The surface covered by this nanobody (VHH) is a patch of β-strands and adjoining loops on β-glucosidase from Rhizopus oryzae, where isoleucines and small residues lie among lysines and an arginine.

Target sequence: MGYKWFDHKNITPQYEFGYGLSYTSFKYDNLKVNAKRDGKSSKVTATVSVKNSGSVDGAEIVQAYLTFPDNAGEPPKLLRGFEKVFIKKGKCETVKFTLGSTELSIWDTESASWVVPSGKFILHIGASSRDIKKSASFSL

Starting nanobody: QVQLVESGGGLVRTGGSLRLSCAASGSLSSSVETKWYRQAPGLQREWIATIIDDDSPDYASSVEGRFTGSRENEETVYLYLNNLEPEDTAVYYCEVYDFNTEETYWGQGTQVTVSS

Here is the predicted structure of the unmutated complex.
């Protein structure tokens, strides 16, 4: 009973969601994006390095947002993926996102179908929609 | 509030060069997109360049190879105009979108005039 109050290692989920507090800091670096359109199939892969630059072990929910080409009429950023990663203090992990045609498609009213728009996209990687750490463009 | 100021415009001969700057008066976040536009009298505003946090600018075909964009920091970008032609005469504007605050900022523009 009492040891749960002294062992805060088991309250990680509450710290990640309930109070928006992290006991450690994360740095993002080396965002790399590879985009390929093969016929009607499209695939985007991205990797980012996430370092625990703080003094304690912790988890980060790494989020991927897309900005669609300007002619697509979509909101500025749409969530398209996330990965929870546990990183020991001072260590670095590579986080990978794969976006297929589903994640890259928007509803096109003219053709009445889901389509992957042509043009420039921006991939944003961050801790929240208001805490983007790295951005990179790609074309399809 | 953040204000953008374009500078570096002026009168230059055909074949000349100018460096434009877009500078913010306040702090921007770590994730911003800067776009350059130009507008000649009687014409629609034309997108000419996009610069995001990395050093990989995109250019309109009308200026590619002649104009080069670069980012000094989140608050300051440059646009180098080389091999200028009379058709490049326009007011040049920068637009910054801050993806974290979701705010858009515009400058008042700087005049570029290219004489023969």
């Amino acid at each position: 009973m009492g040891y749960k109050w002294f062992d805060h290692k088991n309250i990680t989920p509450q710290y990640e969601f309930g109070y928006g507090l992290s006991y450690t800091s994360f740095k993002y670096d080396n965002l790399k994006v590879n985009a390929k359109r093969d016929g009607k199939s499209s695939k985007v892969t991205a990797t980012v390095s996430v370092k625990n630059s703080g003094s304690v072990d912790g988890a980060e929910i790494v989020q991927a947002y897309l900005t669609f080409p300007d002619n697509a009429g979509e909101p500025p950023k749409l969530l398209r993926g996330f990965e929870k990663v546990f990183i020991k203090k001072g260590k670095c992990e590579t986080v990978k996102f794969t976006l297929g045609s589903t994640e890259l498609s928007i509803w096109d009213t003219e053709s009445a179908s889901w389509v992957v728009p042509s043009g420039k996209f921006i991939l944003h990687i961050g801790a929240s929609s208001r805490d983007i750490k790295k951005s990179a463009s790609f074309s399809l | 509030q953040v204000q953008l100021v374009e500078s570096g415009g002026g009168l230059v001969r055909t074949g000349g060069s100018l460096r434009l700057s877009c500078a913010a008066s306040g702090s921007l976040s770590s994730s911003v997109e800067t776009k350059w536009y130009r507008q000649a009298p009687g014409l629609q505003r034309e997108w000419i360049a996009t610069i995001i946090d990395d050093d990989s600018p995109d250019y309109a075909s009308s200026v590619e190879g002649r104009f080069t964009g670069s980012r000094e920091n989140e608050e300051t970008v440059y646009l180098y105009l080389n091999n200028l032609e009379p058709e490049d005469t326009a007011v040049y504007y920068c637009e910054v979108y801050d993806f974290n605050t979701e705010e858009t900022y515009w400058g008042q523009g700087t005049q570029v005039t290219v004489s023969s």

All structures and changes in binding described here are computed predictions, not experimental observations. Residues are numbered sequentially along each chain, without an antibody numbering scheme. Each step edits the current lead, initially the starting nanobody, and is compared with it. Residues belong to the binder unless assigned to the target.

## Step 1: CDR3

Tyr97→Leu/Phe99→Gln weakens the modelled interaction. In the current lead, Tyr97 only grazes target Pro76, whereas Phe99 rests against target Lys77, Ile122 and His124 and hydrogen-bonds to that lysine through its own backbone. The variant cannot be placed reliably. Polar glutamine may be a poor substitute for the ring, although the edits are not separated.

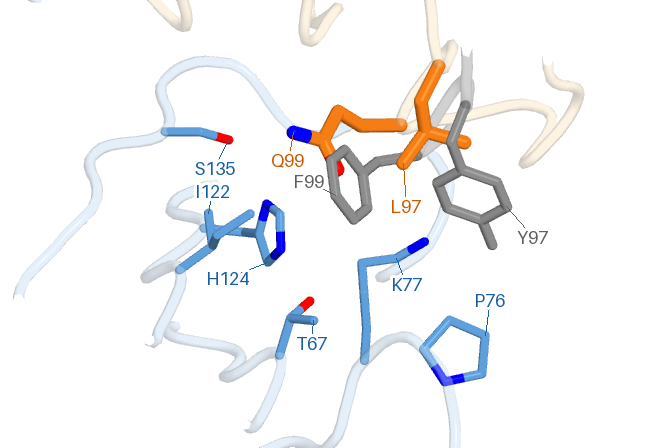
Tyr97→Leu/Phe99→Gln near target Pro76, Lys77, Ile122 and His124, with old side chains gray, new ones orange and target residues blue. Each close-up shows one of several predicted models, with close polar atoms joined by dashes; some don't hold up in repeat predictions, and the text doesn't count them.

## Step 2: CDR2 and CDR3

With Asp58→Gly/Phe99→Thr, the modelled interaction gets much weaker, and no dependable pose emerges. Glycine cannot reproduce the salt bridge from Asp58 to target Lys120, and threonine is probably too small to cover target Ile122 and His124 as Phe99 does. Either loss could contribute.

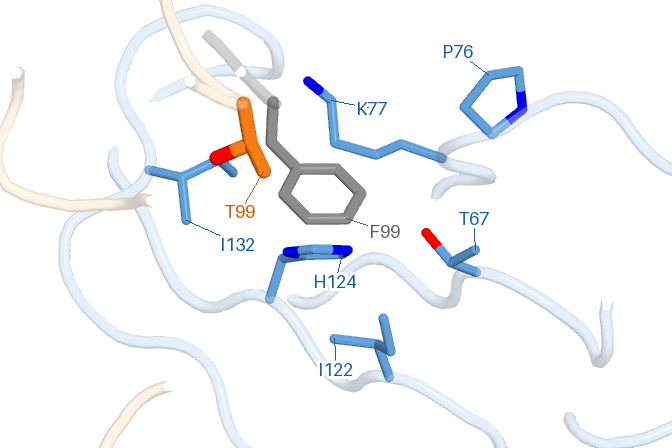
Phe99→Thr beside target Lys77, Ile122 and His124.

## Step 3: CDR1

Ser31→Asn/Lys35→Ile greatly weakens the modelled interaction. Ser31 lies against target Ile132 and hydrogen-bonds to target Ser135, while Lys35 pairs with target Asp70. The new contacts are uncertain, but asparagine may crowd the serine's site, and isoleucine has no charge for a salt bridge.

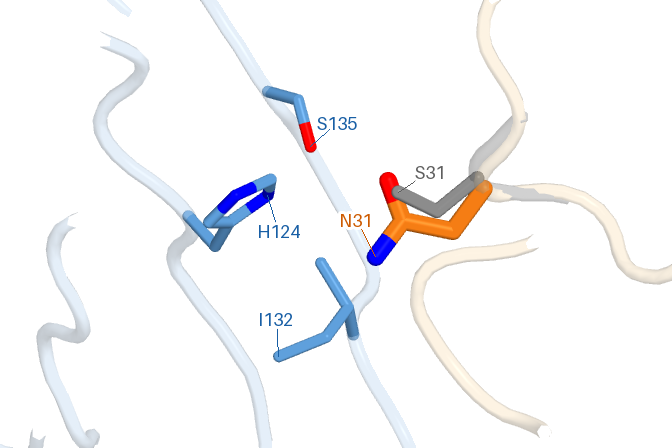
Ser31→Asn overlaid on the earlier pose, with target His124, Ile132 and Ser135.

## Step 4: CDR2 and CDR3

After Ile52→Thr/Asn100→Ser, the modelled interaction is far weaker. Ile52 covers target Ile122, Ala136 and Ser137, and Asn100 hydrogen-bonds to the backbone of target Asp131 and Ile132. Threonine offers less nonpolar surface and serine has a shorter reach, but without a trustworthy pose neither can be singled out.

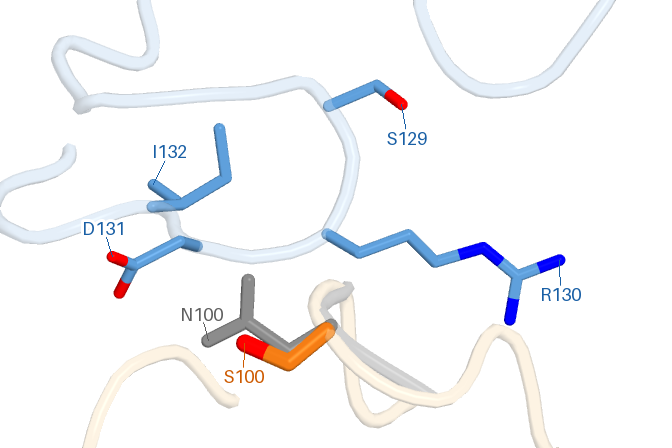
Asn100→Ser overlaid on the earlier pose, with target Arg130, Asp131 and Ile132.

## Step 5: CDR1 and CDR3

Lys35→His/Phe99→Thr makes the modelled interaction much weaker and leaves the binding geometry unresolved. Histidine, shorter and mostly neutral, is unlikely to preserve the salt bridge to target Asp70. The threonine edit is shared with step 2, which suggests that removing the ring from target Ile122 and His124 is costly.

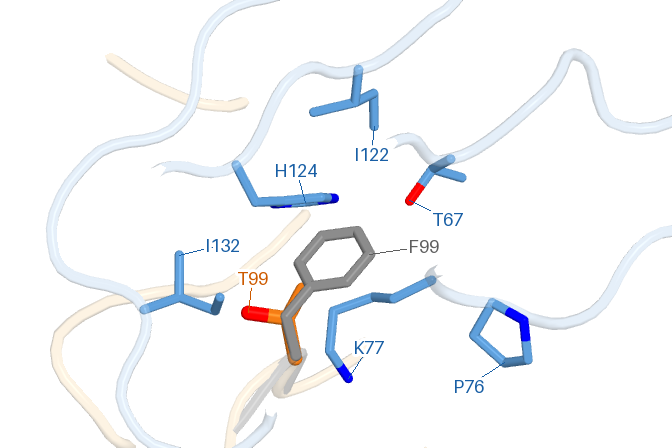
Phe99→Thr overlaid on the earlier pose, with target Lys77, Ile122 and His124.

## Step 6: CDR2

With Thr50→Asp/Asp58→Thr, the modelled interaction gets stronger, and this variant becomes the current lead. Thr58 gives up the salt bridge to target Lys120, but Asp50 forms one where threonine had scarcely reached. Unedited Glu33 also pairs with that lysine, so relocating the acid plausibly surrounds the positive charge better. Ile52 and Phe99 gain packing against target Ser135, while Phe99 loses its packing against target Lys77.

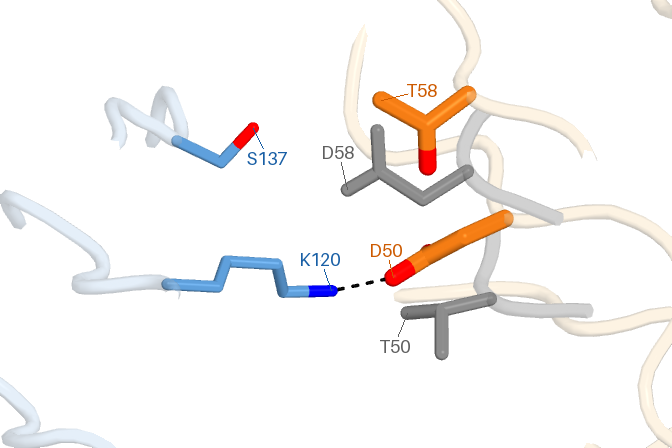
Thr50→Asp/Asp58→Thr near target Lys120 and Ser137.

## Step 7: CDR1 and CDR2

Ser30→Tyr/Asp54→Glu strengthens the modelled interaction, and both edits pass into the current lead. Asp54 has no stable partner, whereas glutamate, longer by a methylene, reaches target Lys134 in a salt bridge. Tyr30 loses the serine's hydrogen bond to the backbone of target Ile132 and only brushes target Ile132 and Lys133. The glutamate is the likelier source of the gain, though it is not tested alone.

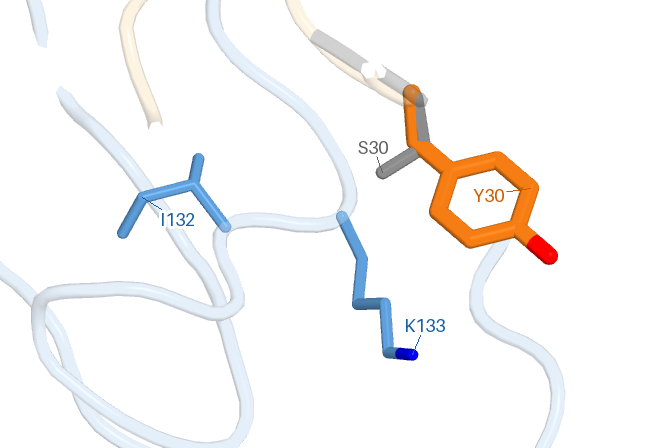
Ser30→Tyr beside target Ile132 and Lys133.

## Step 8: CDR1 and CDR3

Tyr30→Asp/Asn100→Tyr leaves the modelled interaction far weaker, with no reliable placement. Tyr30 has little contact to lose, but Asn100 fits against target Arg130, Asp131 and Ile132 and bonds to the backbone there. A bulky ring may not fit so close to the target's main chain.

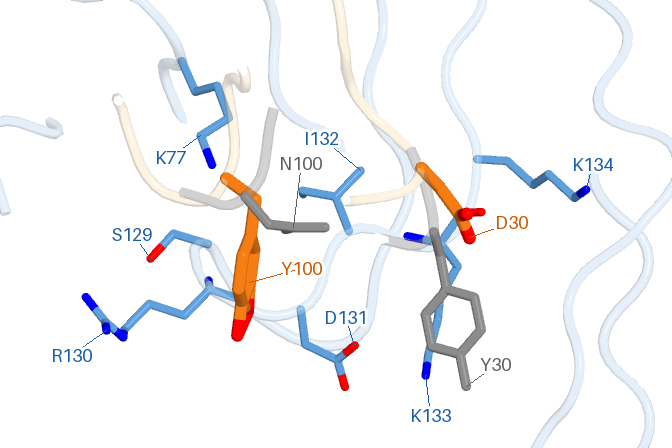
Tyr30→Asp/Asn100→Tyr near target Arg130, Asp131, Ile132 and Lys133.

## Step 9: CDR1

Following Tyr30→Trp/Glu33→Gln, the modelled interaction gets weaker. Trp30 finds no lasting contact. Gln33 loses the salt bridge to target Lys120 and merely skims target Ile122; since glutamine is similar to glutamate in size, the missing charge is a likely cause. Ser31 also trades its hydrogen bond to target Ser135 for one to the backbone of target Ile132.

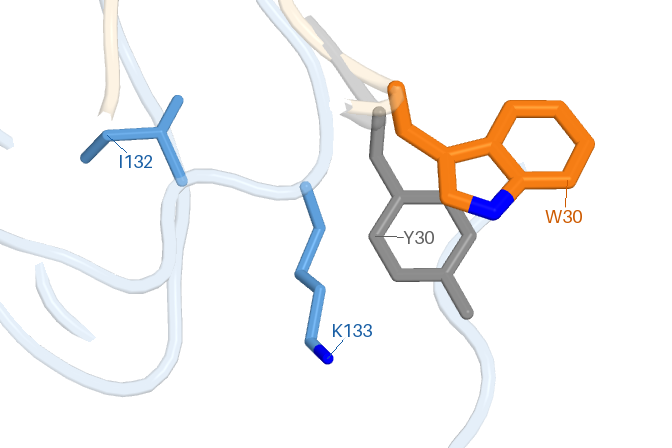
Tyr30→Trp beside target Ile132 and Lys133.

## Step 10: CDR2

Asp50→Thr/Pro57→Leu yields a weaker modelled interaction. Thr50 forfeits the salt bridge to target Lys120, and position 57 makes no persistent contact before or after. The loop's contacts also rearrange: Asp53 releases the backbone of target Ser135 and Glu54 leaves target Lys134, while Asp55 pairs with target Lys32 and Ser56 meets target Ala136 and Ser137. Both the lost charge and the lost rigidity of proline could matter.

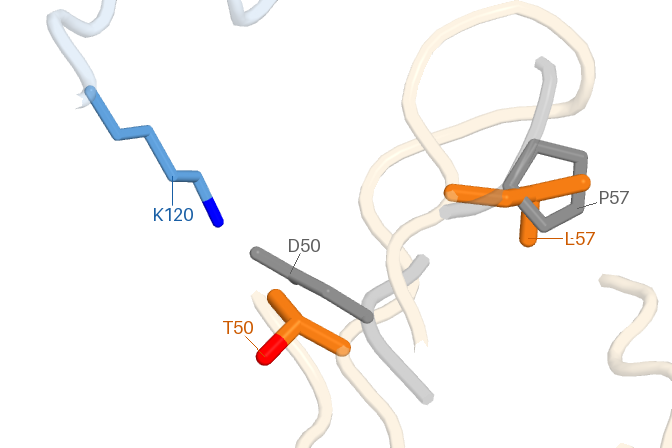
Asp50→Thr/Pro57→Leu with target Lys120.

## Step 11: CDR2 and CDR3

Asp55→Asn/Tyr97→His weakens the modelled interaction. Asp55 sits against target Ala136 and hydrogen-bonds to the backbone of target Ser137, whereas Asn55 keeps only a light touch on the alanine. A carboxylate may be the better hydrogen-bond acceptor here. His97 also loses the tyrosine's marginal contact with target Pro76.

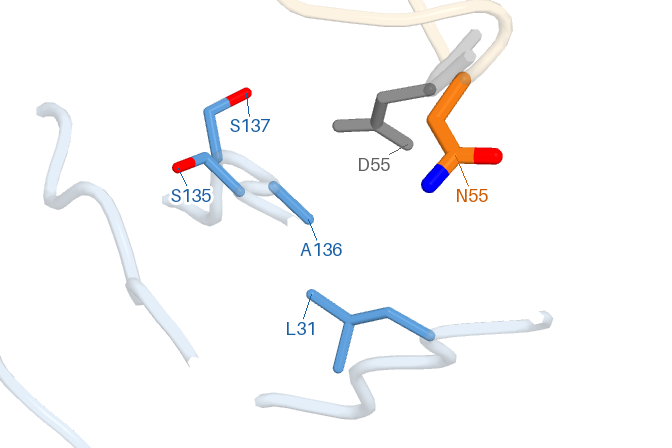
Asp55→Asn beside target Ser135, Ala136 and Ser137.

## Step 12: CDR2 and CDR3

With Asp53→Gly/Asn100→Asp, the modelled interaction becomes much weaker and the pose is uncertain. Asp53 bonds to the backbone of target Ser135, and Asn100 to that of target Asp131 and Ile132. Glycine has no side chain, and aspartate lacks asparagine's donor group, so both attachments may be compromised.

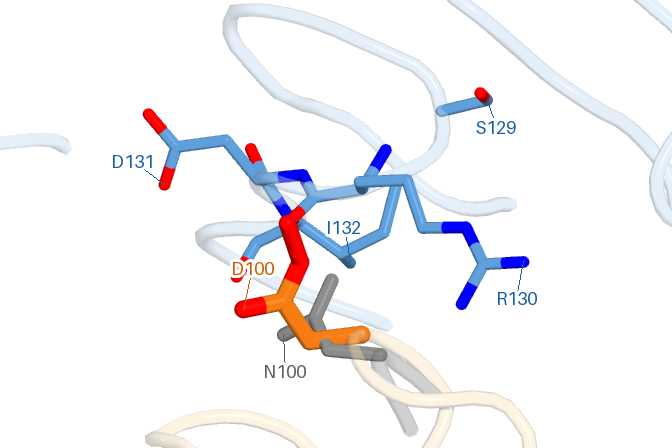
Asn100→Asp near target Arg130, Asp131 and Ile132.

## Step 13: CDR1 and CDR2

Ser31→Leu/Asp50→Glu sharply weakens the modelled interaction, and the nanobody shifts. Leu31 loses the serine's hold on target Ile132 and Ser135, and Glu50 no longer pairs with target Lys120 despite keeping the charge. Tyr30 and Val32 replace Ile52 and Asp53 at target Ser135, and Glu74 replaces Glu54 at target Lys134. One or both new side chains may be too large for the earlier arrangement.

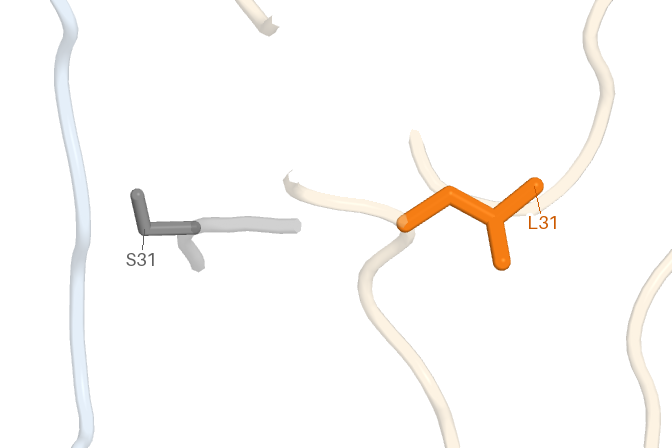
Ser31→Leu with the old binder overlaid on the new pose and no target residue near enough to draw.

## Step 14: CDR1 and CDR2

After Lys35→Tyr/Ile52→Trp, the modelled interaction is far weaker, and no convincing pose is found. Lys35 has no stable target partner in the current lead, whereas Ile52 nestles against target Ile122 and Ser135. Crowding by tryptophan is therefore the more plausible explanation.

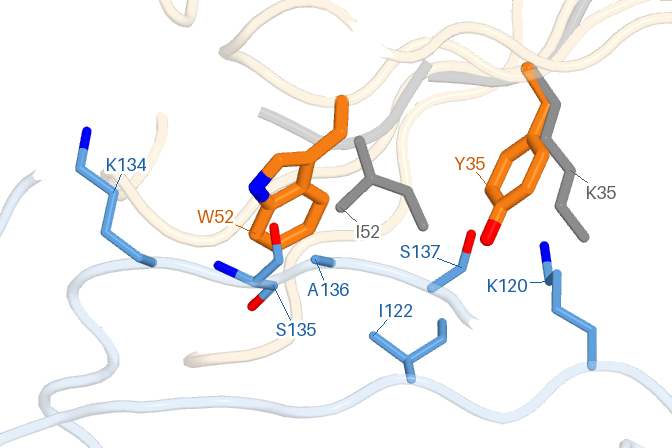
Lys35→Tyr/Ile52→Trp overlaid on the earlier pose, with target Lys120, Ile122 and Ser135.

## Step 15: CDR1 and CDR2

Glu33→Asp/Asp55→Glu makes the modelled interaction much weaker, although both charges are conserved. Glu55 still contacts target Ala136 and hydrogen-bonds to target Ser137. Asp33, however, loses the salt bridge to target Lys120 and only grazes target Ile122, suggesting that position 33 needs reach as well as charge.

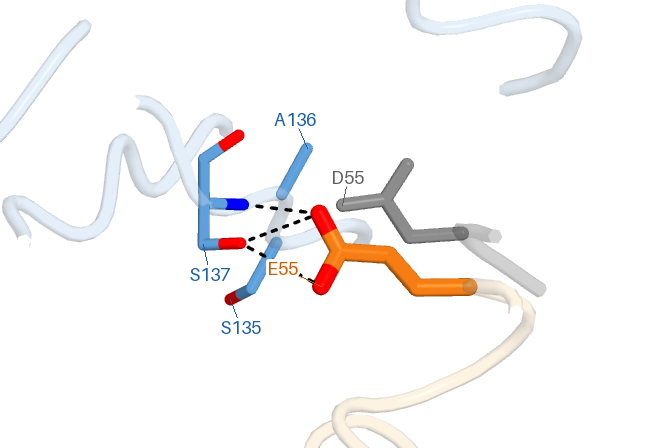
Asp55→Glu beside target Ser135, Ala136 and Ser137.

## Step 16: CDR1 and CDR3

Tyr30→Ser/Asn100→Ser gives a stronger modelled interaction and becomes the current lead. The restored Ser30 settles against target Lys133. Ser100 lets go of target Asp131 but keeps the bond to the backbone of target Ile132, and its own backbone now bonds to target Arg130. Ser31 gains contact with target Lys133, Lys134 and the backbone of target Ser135, so smaller side chains may allow a closer fit. This casts suspicion on Ile52→Thr in step 4, although the surrounding sequence differs.

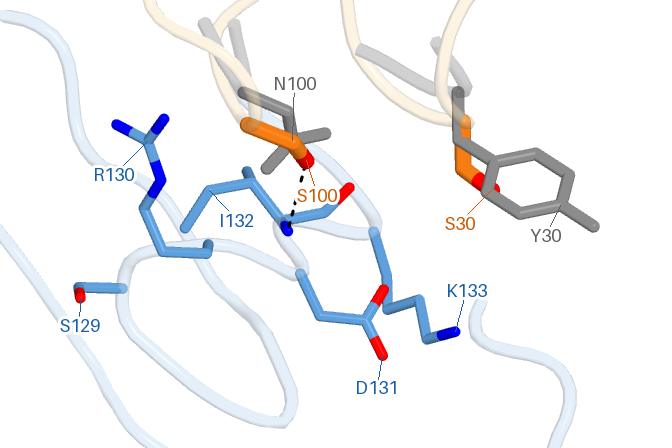
Tyr30→Ser/Asn100→Ser near target Arg130, Asp131, Ile132 and Lys133.

## Step 17: CDR1 and CDR3

With Ser31→Ala/Ser100→Asn, the modelled interaction gets much weaker. Asn100 resumes its earlier contacts, but Ala31 touches only target Ile132, losing the hydrogen bonds to target Ser135. Asp53, Glu54 and Asp55 also lose contacts, while Ser30 and Phe99 regain old ones. Because earlier leads accommodate Asn100, the missing hydroxyl at position 31 probably explains much of the decline.

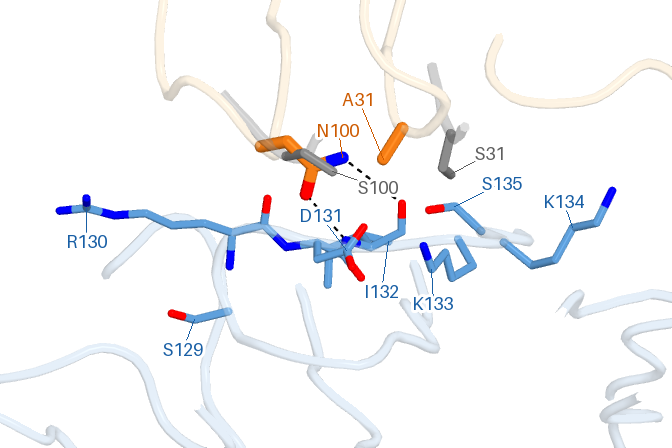
Ser31→Ala/Ser100→Asn along target residues Ser129 to Ser135.

## Step 18: CDR1 and CDR3

Glu33→Asp/Phe99→Pro greatly weakens the modelled interaction, leaving no dependable pose. Aspartate may again fall short of target Lys120. Proline removes the aromatic ring that covers target Ile122, His124, Ile132 and Ser135, and could distort the binder backbone where it bonds to target Lys77.

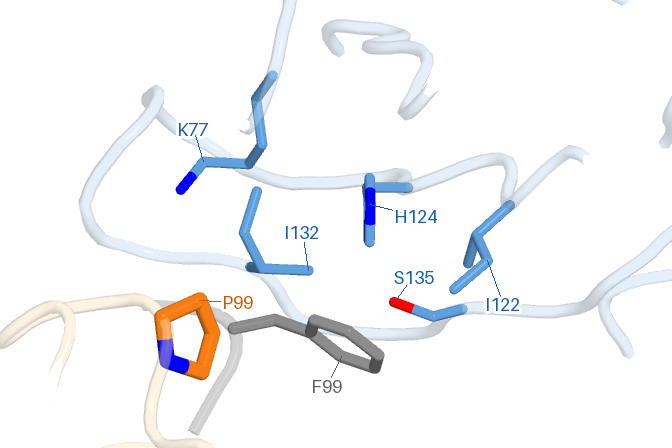
Phe99→Pro overlaid on the earlier pose, with target Lys77, Ile122, His124 and Ile132.

## The resulting design

The best design overall is the lead from step 16, whose modelled interaction is far stronger than the starting nanobody's and whose interface is confidently predicted. Its net edits are Thr50→Asp/Asp54→Glu/Asp58→Thr/Asn100→Ser.

Final sequence: QVQLVESGGGLVRTGGSLRLSCAASGSLSSSVETKWYRQAPGLQREWIADIIDEDSPTYASSVEGRFTGSRENEETVYLYLNNLEPEDTAVYYCEVYDFSTEETYWGQGTQVTVSS

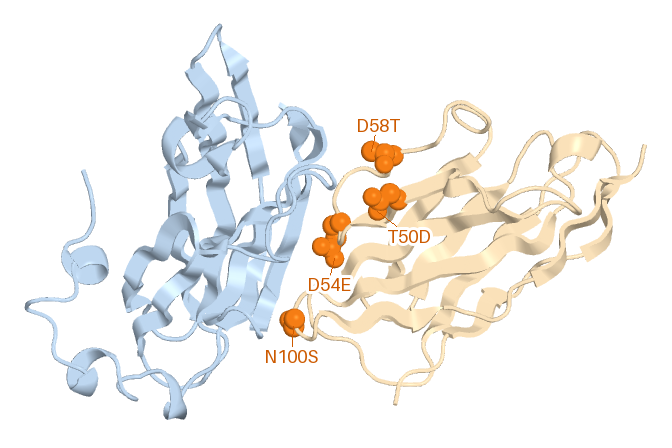
The final complex, with the target pale blue, the binder pale orange and side chains that differ from the start as orange spheres.

The predictions favor a compact nonpolar centre, with aromatic Phe99 over target Ile122, His124 and Ile132, and medium-sized Ile52 against target Ile122 and Ser135. Around it, they favor acids of suitable length: Glu33 and Asp50 for target Lys120, and Glu54 for target Lys134. Glu102, never edited, pairs with target Lys77 and Arg130. Small polar residues follow the exposed target backbone, with Ser31 and Asp53 at target Ser135, Asp55 at target Ser137, and Ser100 at target Ile132.

Because the edits come in pairs, individual preferences remain inferences. The predictions argue against removing the aromatic ring at binder position 99, replacing Ser31, making Ile52 polar or bulky, and placing a large or acidic side chain at position 100. They also disfavor neutralizing or resizing the acids around target Lys120, where reach appears to matter along with charge.